# Shaping an antibody Fv against the MsrB domain

The target is the MsrB domain of peptide methionine sulfoxide reductase MsrA/MsrB from Streptococcus pyogenes serotype M3.

Target sequence: ATEIKAKLSADEYRVTQKNETEKAFSNRYWDSFDAGIYVDVVTGEPLFSSKDKFESGCGWPSFSRPISPDVVRYKEDKSFNMTRTEVRSRSGNSHLGHVFTDGPKDQGGLRYCINSLSITFIPK

Starting Fv: VH: QVQLVQSGAEVKKPGASVKVSCKAFGYTFINSFIHWVRQAPGQGLEWVGWILINSGITRYAQKFQGRVTMTRDTSISTAYMELSRLRSDDTAVYYCARNQEDGPLYMESWGQGTMVTVSS VL: DIQMTQSPSSVSASVGDRVTIACQASQYISTTLNWYQQRPGKAPQLLIYAADYLHSGVPSRFSGSGSGTDFTLTINSLQPEDFATYYCQQSKGGLLTFGGGTKLEIK

Co-folded model of the target and the binder:
């Protein structure tokens, strides 16, 4: 915790370690579609590819799948009288966001709705 | 059961302002957007804007920039739309509509509408 | 701004008919497209979201399709309650635009 806190900005720490959510439509990557990969802000492990990023209209960066199934872990989240599936990074144990079943059907039907502060973009 | 109840009809003169309210029932108000959509008599639907209730962030259609203000009071689960410098072509029914915060933007529950008439 | 062109503007049909309504975006919007039904004197109601997901409680005779710029609402086996005006609406980038509407009338 102390070493992670020293590595991250205050906002990155709150989102990744304290499970805060960024503001919709007011975060770094919600409308970015540049070619490249998105890595864990804590560890640098690749998590998502721009090839899987899509416009969802939900105000956060959205991906149809992780870059590999092994890089994320899932946890039930019952906060705010909702049942959602939280997505965490395997390598950093960072809160990333949530996965929903309303994604593009031709890409598997999933929408990974991810906090921009949990990831860093590495251009192609 | 989700319900949105709007304030009553308004008659205004050109140049005035109108403020329409939308009170929410049956869901967690803070976890939503409220959209405002208008419909002039005999015409189609026109999106005015939305407000994200939690943060107060707004987005407005370009046509209304500088004339519309959307606010909310979370203590009474009420959203507001104020339109200033009214003109006759602002005559319309104004609807509020609910959108869940963490999903795609769509309007799943609608208020009954508020008729605003602008005439000299 | 993204413009949405609906066609036809009106259509006459009989109970039991199959009706298709088209909606075209002026630029790529992926699947950020919704459909609404508005009966006379009533507020609109959501039918379809994200191009092809049926909203809860909407009869299965309604379906949506399309991606990119070209979208379709289909009503199979029209019922008397389906005579209404239908609107598409896009939400790309958090800014919304409605189509002009399609009035579905009894023949």
């Amino acid at each position: 915790a102390t070493e992670i806190k020293a590595k991250l900005s205050a906002d990155e720490y709150r989102v990744t370690q304290k499970n805060e959510t960024e503001k919709a439509f007011s975060n770094r990557y919600w409308d970015s579609f540049d070619a490249g990969i998105y890595v864990d802000v804590v560890t640098g492990e690749p998590l998502f590819s721009s090839k899987d990023k899509f416009e969802s209209g939900c105000g956060w960066p959205s991906f149809s799948r992780p870059i590999s199934p092994d890089v994320v872990r899932y946890k039930e989240d019952k906060s705010f009288n909702m049942t959602r599936t939280e997505v965490r990074s395997r390598s950093g144990n960072s809160h990333l966001g949530h996965v929903f079943t309303d994604g593009p059907k031709d890409q598997g039907g999933l929408r990974y709705c991810i906090n921009s502060l949990s990831i860093t973009f590495i251009p192609k | 059961q989700v319900q949105l109840v709007q304030s009553g009809a308004e008659v205004k003169k050109p140049g005035a302002s109108v403020k329409v309210s939308c009170k929410a029932f049956g869901y967690t108000f803070i976890n939503s957007f409220i959209h405002w959509v208008r419909q002039a008599p005999g015409q189609g639907l026109e999106w005015v804007g939305w407000i994200l209730i939690n943060s107060g962030i707004t987005r407005y259609a370009q046509k209304f920039q500088g004339r519309v203000t959307m606010t909310r009071d979370t203590s009474i689960s009420t959203a507001y739309m104020e339109l200033s410098r009214l003109r006759s072509d602002d005559t319309a029914v104004y609807y509020c509509a609910r959108n869940q915060e963490d999903g795609p933007l769509y309007m799943e529950s609608w208020g009954q509408g508020t008729m605003v008439t602008v005439s000299s | 701004d993204i413009q949405m062109t609906q066609s036809p503007s009106s259509v006459s049909a009989s109970v039991g008919d199959r009706v298709t309504i088209a909606c075209q975006a002026s630029q790529y919007i992926s699947t950020t497209l919704n459909w609404y039904q508005q009966r006379p004197g009533k507020a609109p109601q959501l039918l379809i979201y994200a191009a092809d997901y049926l909203h809860s409680g909407v009869p299965s005779r309604f379906s949506g399709s399309g991606s990119g710029t070209d979208f379709t609402l289909t009503i199979n086996s029209l019922q008397p309650e389906d005579f209404a005006t239908y609107y598409c609406q896009q939400s790309k980038g958090g800014l919304l635009t409605f189509g002009g509407g399609t009035k579905l009338e009894i023949k």

Numbering runs sequentially along each chain, with no antibody scheme. Binder residues are labelled VH or VL, and unlabelled residues belong to the target.

The site combines strand residues, including Arg84, His98, Phe100 and Arg111, with loops bearing Phe25, Glu55, Trp60, Asp102 and Lys105. At the start, VH gathers hydrophobic side chains around Phe25 and reaches the strands through CDR-H3, while VL meets Glu55, Asp102 and Lys105.

All structures and binding effects here are computed predictions, not laboratory measurements. Each round alters the best design so far, called the parent.

## 1. VL tyrosine 53 to glutamine

Predicted target engagement is greatly reduced relative to the parent. In CDR-L2, VL Tyr53 lies against Asp102 and Lys105 and hydrogen-bonds to the Gly103 backbone. The variant cannot be placed reliably on the target, which suggests that a flexible amide cannot replace the ring's broad packing surface. Tyrosine stays.

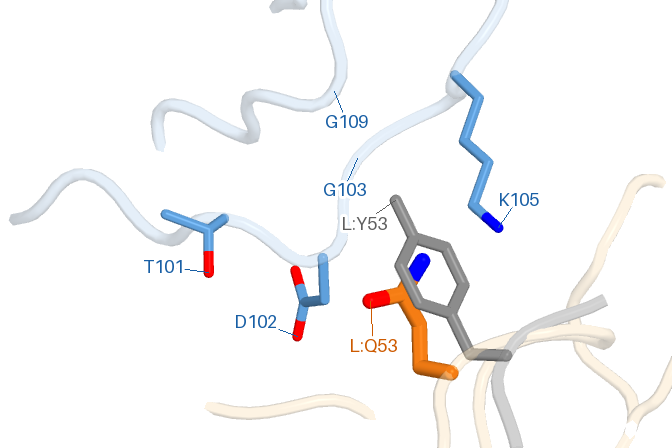
VL tyrosine 53 to glutamine near Asp102, Gly103 and Lys105, with the old side chain gray, the new one orange and target residues blue. In every panel, a dashed line is a polar contact in that particular model; the text counts only contacts that most of the models share.

## 2. VH asparagine 31 to phenylalanine, VH proline 104 to tyrosine, VL glycine 94 to tyrosine

These substitutions are predicted to leave the Fv binding far less tightly. In the parent, VH Pro104 rests on Asp102, VH Asn31 grazes Phe80 and VL Gly94 grazes Phe25. The variant has no dependable modelled arrangement. Three added rings may crowd the interface or reshape the loops, but none can be blamed individually. All are dropped.

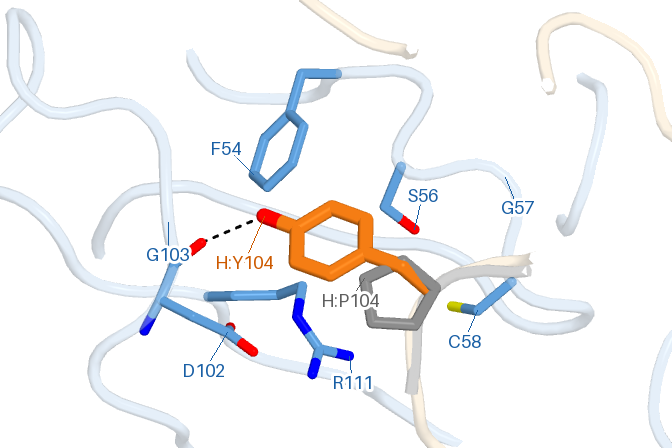
VH proline 104 to tyrosine near Gly57, Cys58, Asp102 and Arg111.

## 3. VH glycine 103 to lysine

This substitution raises predicted affinity. VH Gly103, in CDR-H3, only brushes Gly57, Cys58 and Arg111. The lysine puts its positive charge close to that of Arg111, normally an unfavorable pairing, so the contacts do not explain the gain. VH Lys103 is carried forward.

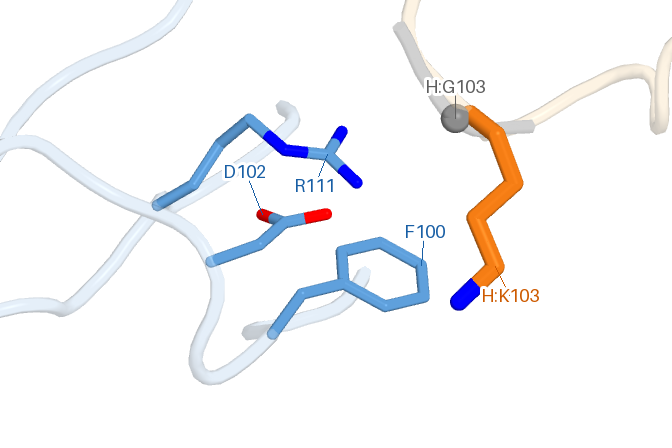
VH glycine 103 to lysine beside Phe100, Asp102 and Arg111.

## 4. VH aspartate 102 to glutamate

The variant's affinity is estimated to be higher than the parent's. VH Asp102 forms a salt bridge with Arg84, packs against Phe100 and makes a backbone hydrogen bond to Arg111. Glutamate keeps all three, adding contact with Trp60 and a hydrogen bond to His98. Its extra methylene plausibly supplies the reach. The close approach of VH Lys103 to Arg111 also disappears. This variant becomes the parent.

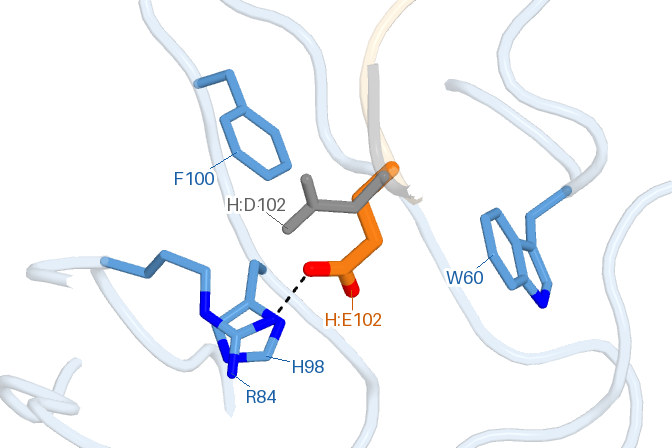
VH aspartate 102 to glutamate among Trp60, Arg84, His98 and Phe100.

## 5. VH threonine 28 to glutamate

Predicted binding persists about unchanged. VH Thr28, in CDR-H1, hardly reaches Phe80, whereas glutamate hydrogen-bonds to Asn81. Elsewhere, packing is both gained and lost. A peripheral hydrogen bond may earn little because water competes for it. The parent is retained.

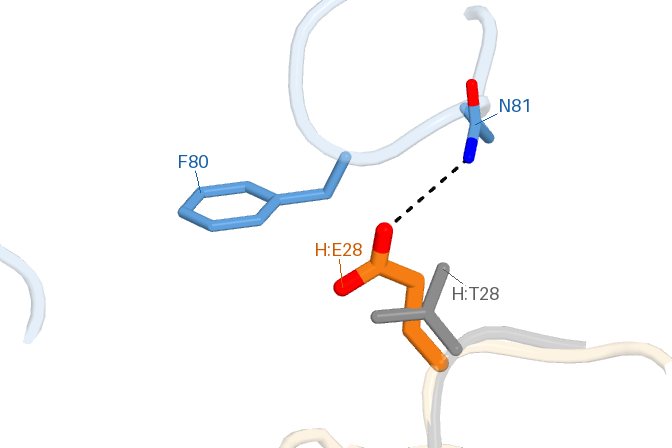
VH threonine 28 to glutamate beside Phe80 and Asn81.

## 6. VH lysine 103 to glycine

Modelled engagement is reduced relative to the parent. Neither residue makes much direct contact. With glycine, however, VH Glu102 loses its contacts with His98 and Phe100, and VH Leu105 loses a backbone hydrogen bond with Gly57. Lysine may therefore act indirectly, by limiting the loop's flexibility, and it stays.

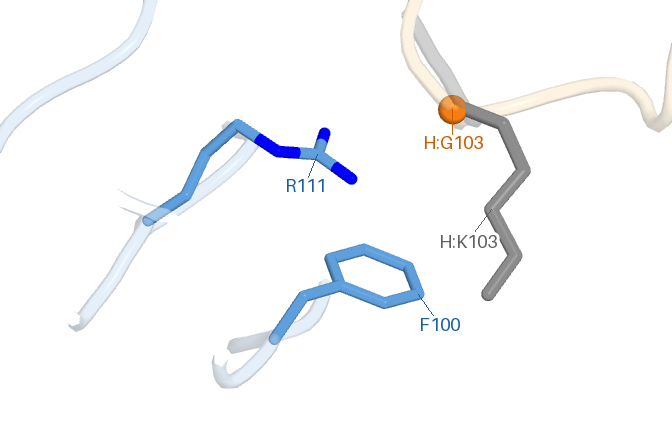
VH lysine 103 to glycine near Phe100 and Arg111.

## 7. VH asparagine 31 to aspartate, VH glutamate 102 to proline, VH tyrosine 106 to asparagine

The Fv is expected to bind slightly less tightly. VH Pro102 preserves the Trp60 and Phe100 packing and the Arg111 backbone bond, but has no polar group for Arg84 or His98. VH residue 31 loosens its contact with Phe80, and VH residue 106 has no consistent partner in either form. Retained packing may cushion the loss, though the three effects cannot be separated. The parent stands.

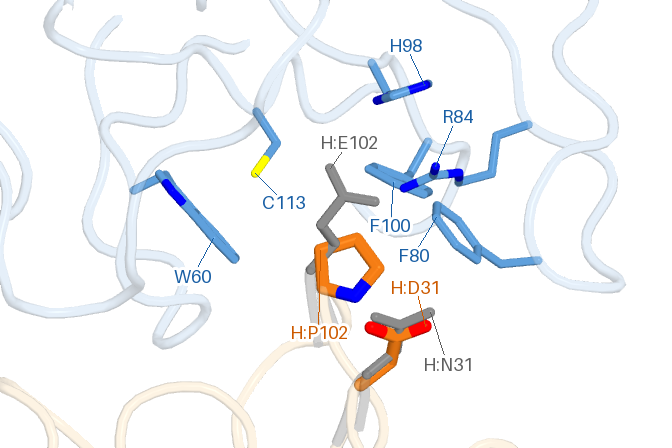
VH glutamate 102 to proline and VH asparagine 31 to aspartate, with Trp60, Phe80, Arg84, His98 and Phe100.

## 8. VH leucine 52 to valine

This substitution keeps computed affinity about the same. VH Leu52, in CDR-H2, skims Ala24, and the shorter valine makes no lasting contact. Other contacts shift both ways, including loss of the salt bridge between VL Asp52 and Lys105. The leucine appears to contribute little, but the parent is kept.

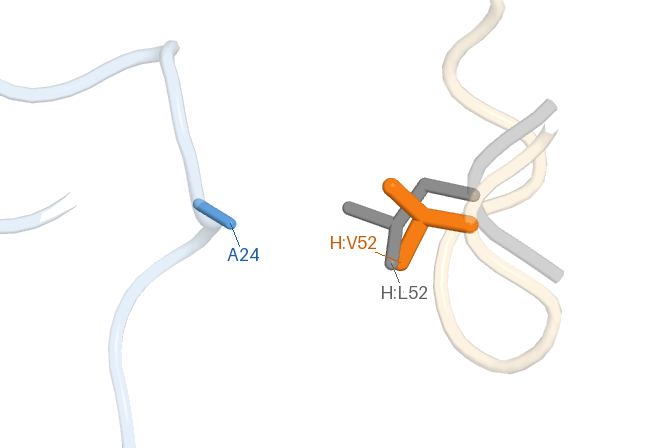
VH leucine 52 to valine beside Ala24.

## 9. VH glutamate 102 to glutamine

Affinity is estimated to be close to the parent's. Glutamine retains the Trp60, Phe100 and Arg111 contacts, replaces the Arg84 salt bridge with a hydrogen bond, and loses the bond to His98. Since the two side chains are similar in length, reach and packing seem to matter more here than charge. Glutamate remains.

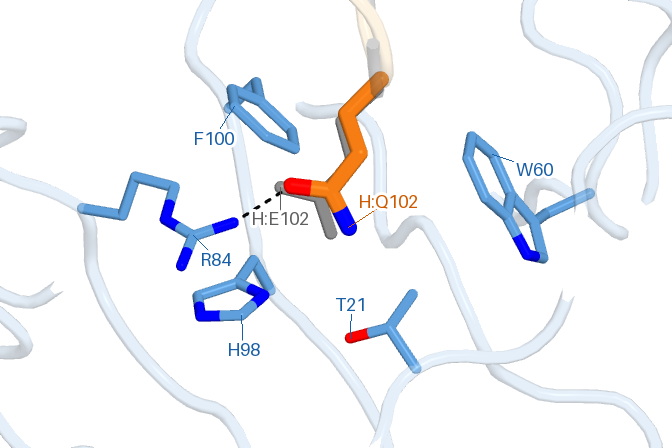
VH glutamate 102 to glutamine among Trp60, Arg84, His98 and Phe100.

## 10. VH leucine 52 to valine, VH isoleucine 57 to leucine, VL aspartate 52 to serine

Predicted binding improves slightly. In CDR-H2, VH residue 57 switches its packing from Lys23 to Phe25, a natural partner for leucine, while VH Val52 gives up a faint contact with Ala24. VL Ser52 trades the Lys105 salt bridge for a hydrogen bond, keeping its packing and backbone bond there. Valine alone is neutral in round 8, and neither other substitution is isolated, so the credit belongs to the set. All three enter the parent.

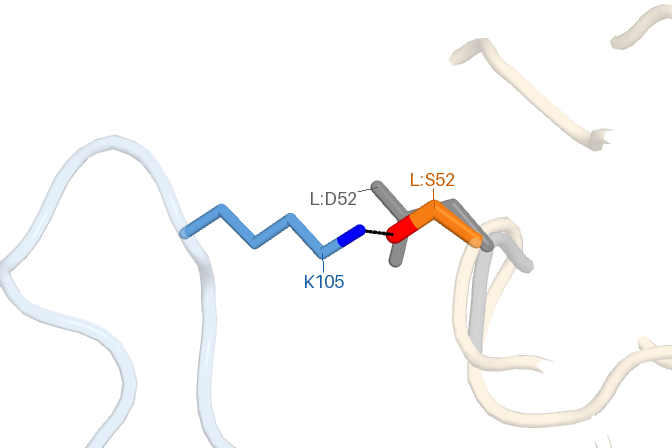
VL aspartate 52 to serine beside Lys105.

## 11. VH phenylalanine 33 to isoleucine, VH glutamate 102 to aspartate, VH lysine 103 to glycine

Computed engagement is reduced relative to the parent. VH Phe33, in CDR-H1, presses against Ala24 and Phe25, whereas isoleucine scarcely reaches Phe25. VH Asp102 gives up Trp60 and His98, and VH residue 103 remains in marginal contact. Two substitutions undo earlier gains, so the cost of removing the ring is unknown. None is kept.

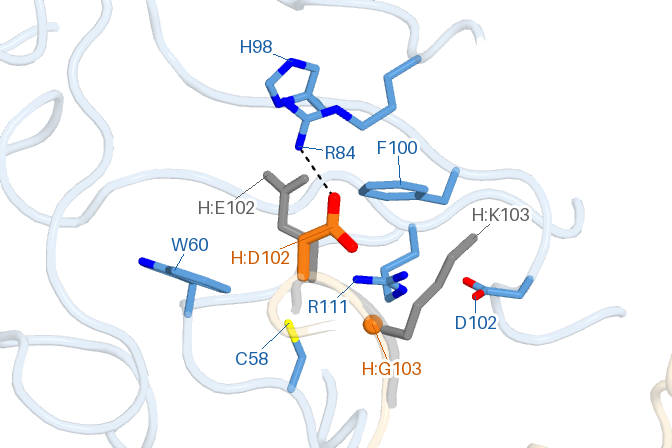
VH glutamate 102 to aspartate and VH lysine 103 to glycine, with Trp60, Arg84, His98, Phe100 and Arg111.

## 12. VH lysine 103 to glycine

On the current parent, this substitution is predicted to leave the Fv binding less tightly. Direct contacts are again faint, but this time VL Ser52 loses packing and a hydrogen bond with Lys105. The lost contacts differ from those in round 6, so an indirect effect on loop shape remains only a possibility. Lysine is retained.

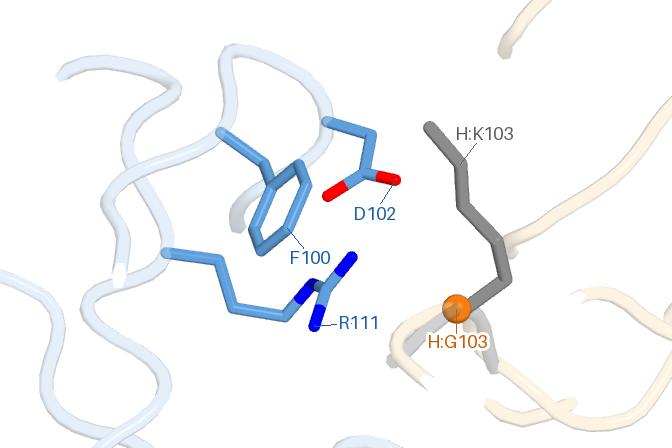
VH lysine 103 to glycine near Phe100, Asp102 and Arg111.

## 13. VL lysine 92 to tyrosine

The substitution keeps predicted affinity essentially unchanged. Both side chains lie against Glu55 from CDR-L3, suggesting that this contact needs no positive charge. Gains elsewhere, including a hydrogen bond from VH Asn54 to Lys23, bring no clear benefit. The parent stays.

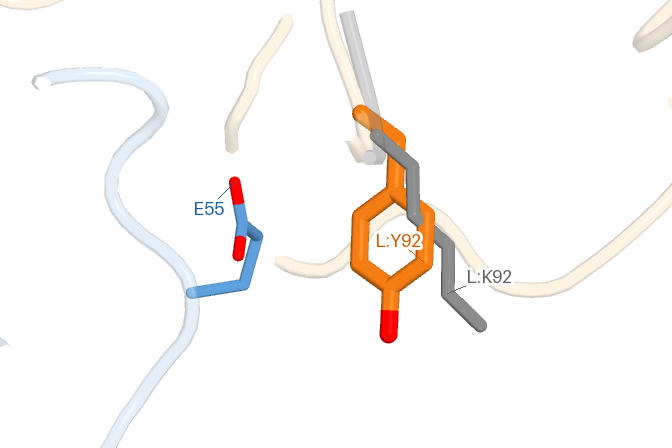
VL lysine 92 to tyrosine beside Glu55.

## 14. VH leucine 105 to methionine

The variant's estimated affinity is close to the parent's. VH Leu105, in CDR-H3, packs against Phe25 and shares a backbone-to-backbone hydrogen bond with Gly57. Methionine keeps the packing without that bond, so a flexible hydrophobic chain appears adequate. Leucine is kept.

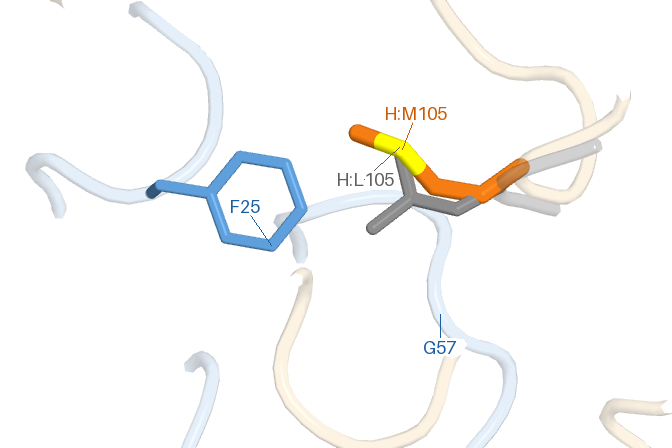
VH leucine 105 to methionine near Phe25 and Gly57.

## 15. VH leucine 105 to phenylalanine

Predicted binding deteriorates sharply. Phenylalanine also contacts Phe25 and loses the Gly57 bond. Methionine does the same without penalty, so these contacts do not explain the drop. Perhaps a rigid ring fits poorly where an aliphatic chain can adapt. Leucine again stays.

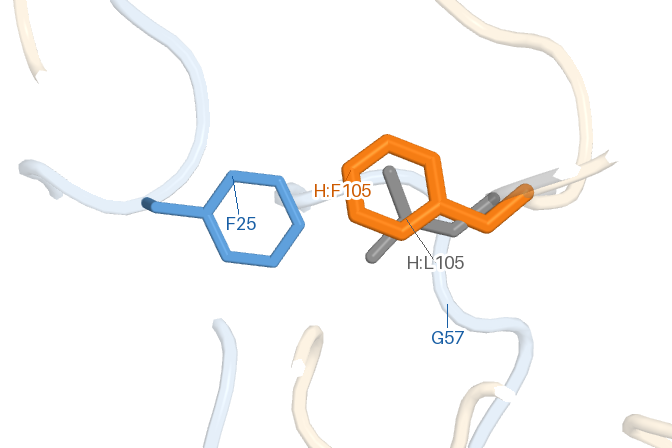
VH leucine 105 to phenylalanine near Phe25 and Gly57.

## 16. VH leucine 57 to tyrosine

Modelled engagement is reduced relative to the parent. Both residues meet Phe25, and the variant even gains packing elsewhere, so the contacts offer no clear cause. The larger, more polar ring may suit this position less well. The substitution is dropped.

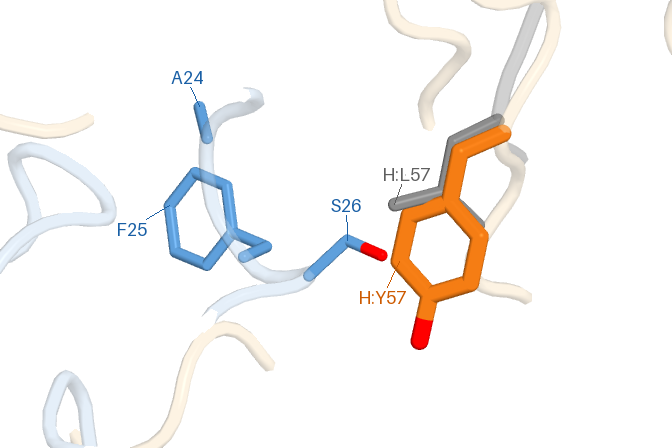
VH leucine 57 to tyrosine beside Ala24, Phe25 and Ser26.

## The resulting design

The best design comes from round 10 and is predicted to bind far better than the start, with moderate confidence in its modelled interface. It carries VH Val52, VH Leu57, VH Glu102, VH Lys103 and VL Ser52.

Final Fv: VH: QVQLVQSGAEVKKPGASVKVSCKAFGYTFINSFIHWVRQAPGQGLEWVGWIVINSGLTRYAQKFQGRVTMTRDTSISTAYMELSRLRSDDTAVYYCARNQEEKPLYMESWGQGTMVTVSS VL: DIQMTQSPSSVSASVGDRVTIACQASQYISTTLNWYQQRPGKAPQLLIYAASYLHSGVPSRFSGSGSGTDFTLTINSLQPEDFATYYCQQSKGGLLTFGGGTKLEIK

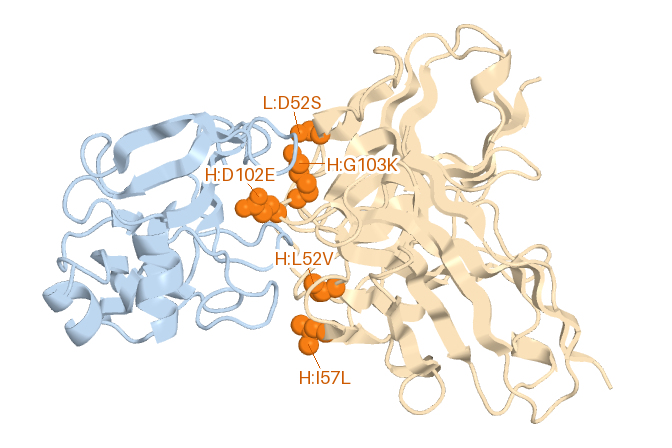
The whole final complex, with the target pale blue, the binder pale orange and side chains that differ from the start as orange spheres.

## What this target wants

At VH 102, the predictions favor glutamate or glutamine, long enough to pack against Trp60 and Phe100 while bonding to Arg84. At VH 103 they consistently prefer lysine to glycine, despite little direct contact.

Around Phe25, the favored design places a hydrophobic cluster of VH Phe33, VH Trp50, VH Leu57 and VH Leu105, with methionine tolerated at VH 105. Against the target loop from Asp102 to Lys105, the predictions favor VL Tyr53 and accept a small polar residue at VL 52. Glu55 accepts either lysine or tyrosine at VL 92.

The predictions argue against glutamine at VL 53, glycine at VH 103, phenylalanine at VH 105, tyrosine at VH 57, and adding rings at VH 31, VH 104 and VL 94 together. Overall, they favor side chains of suitable length and shape over extra bulk.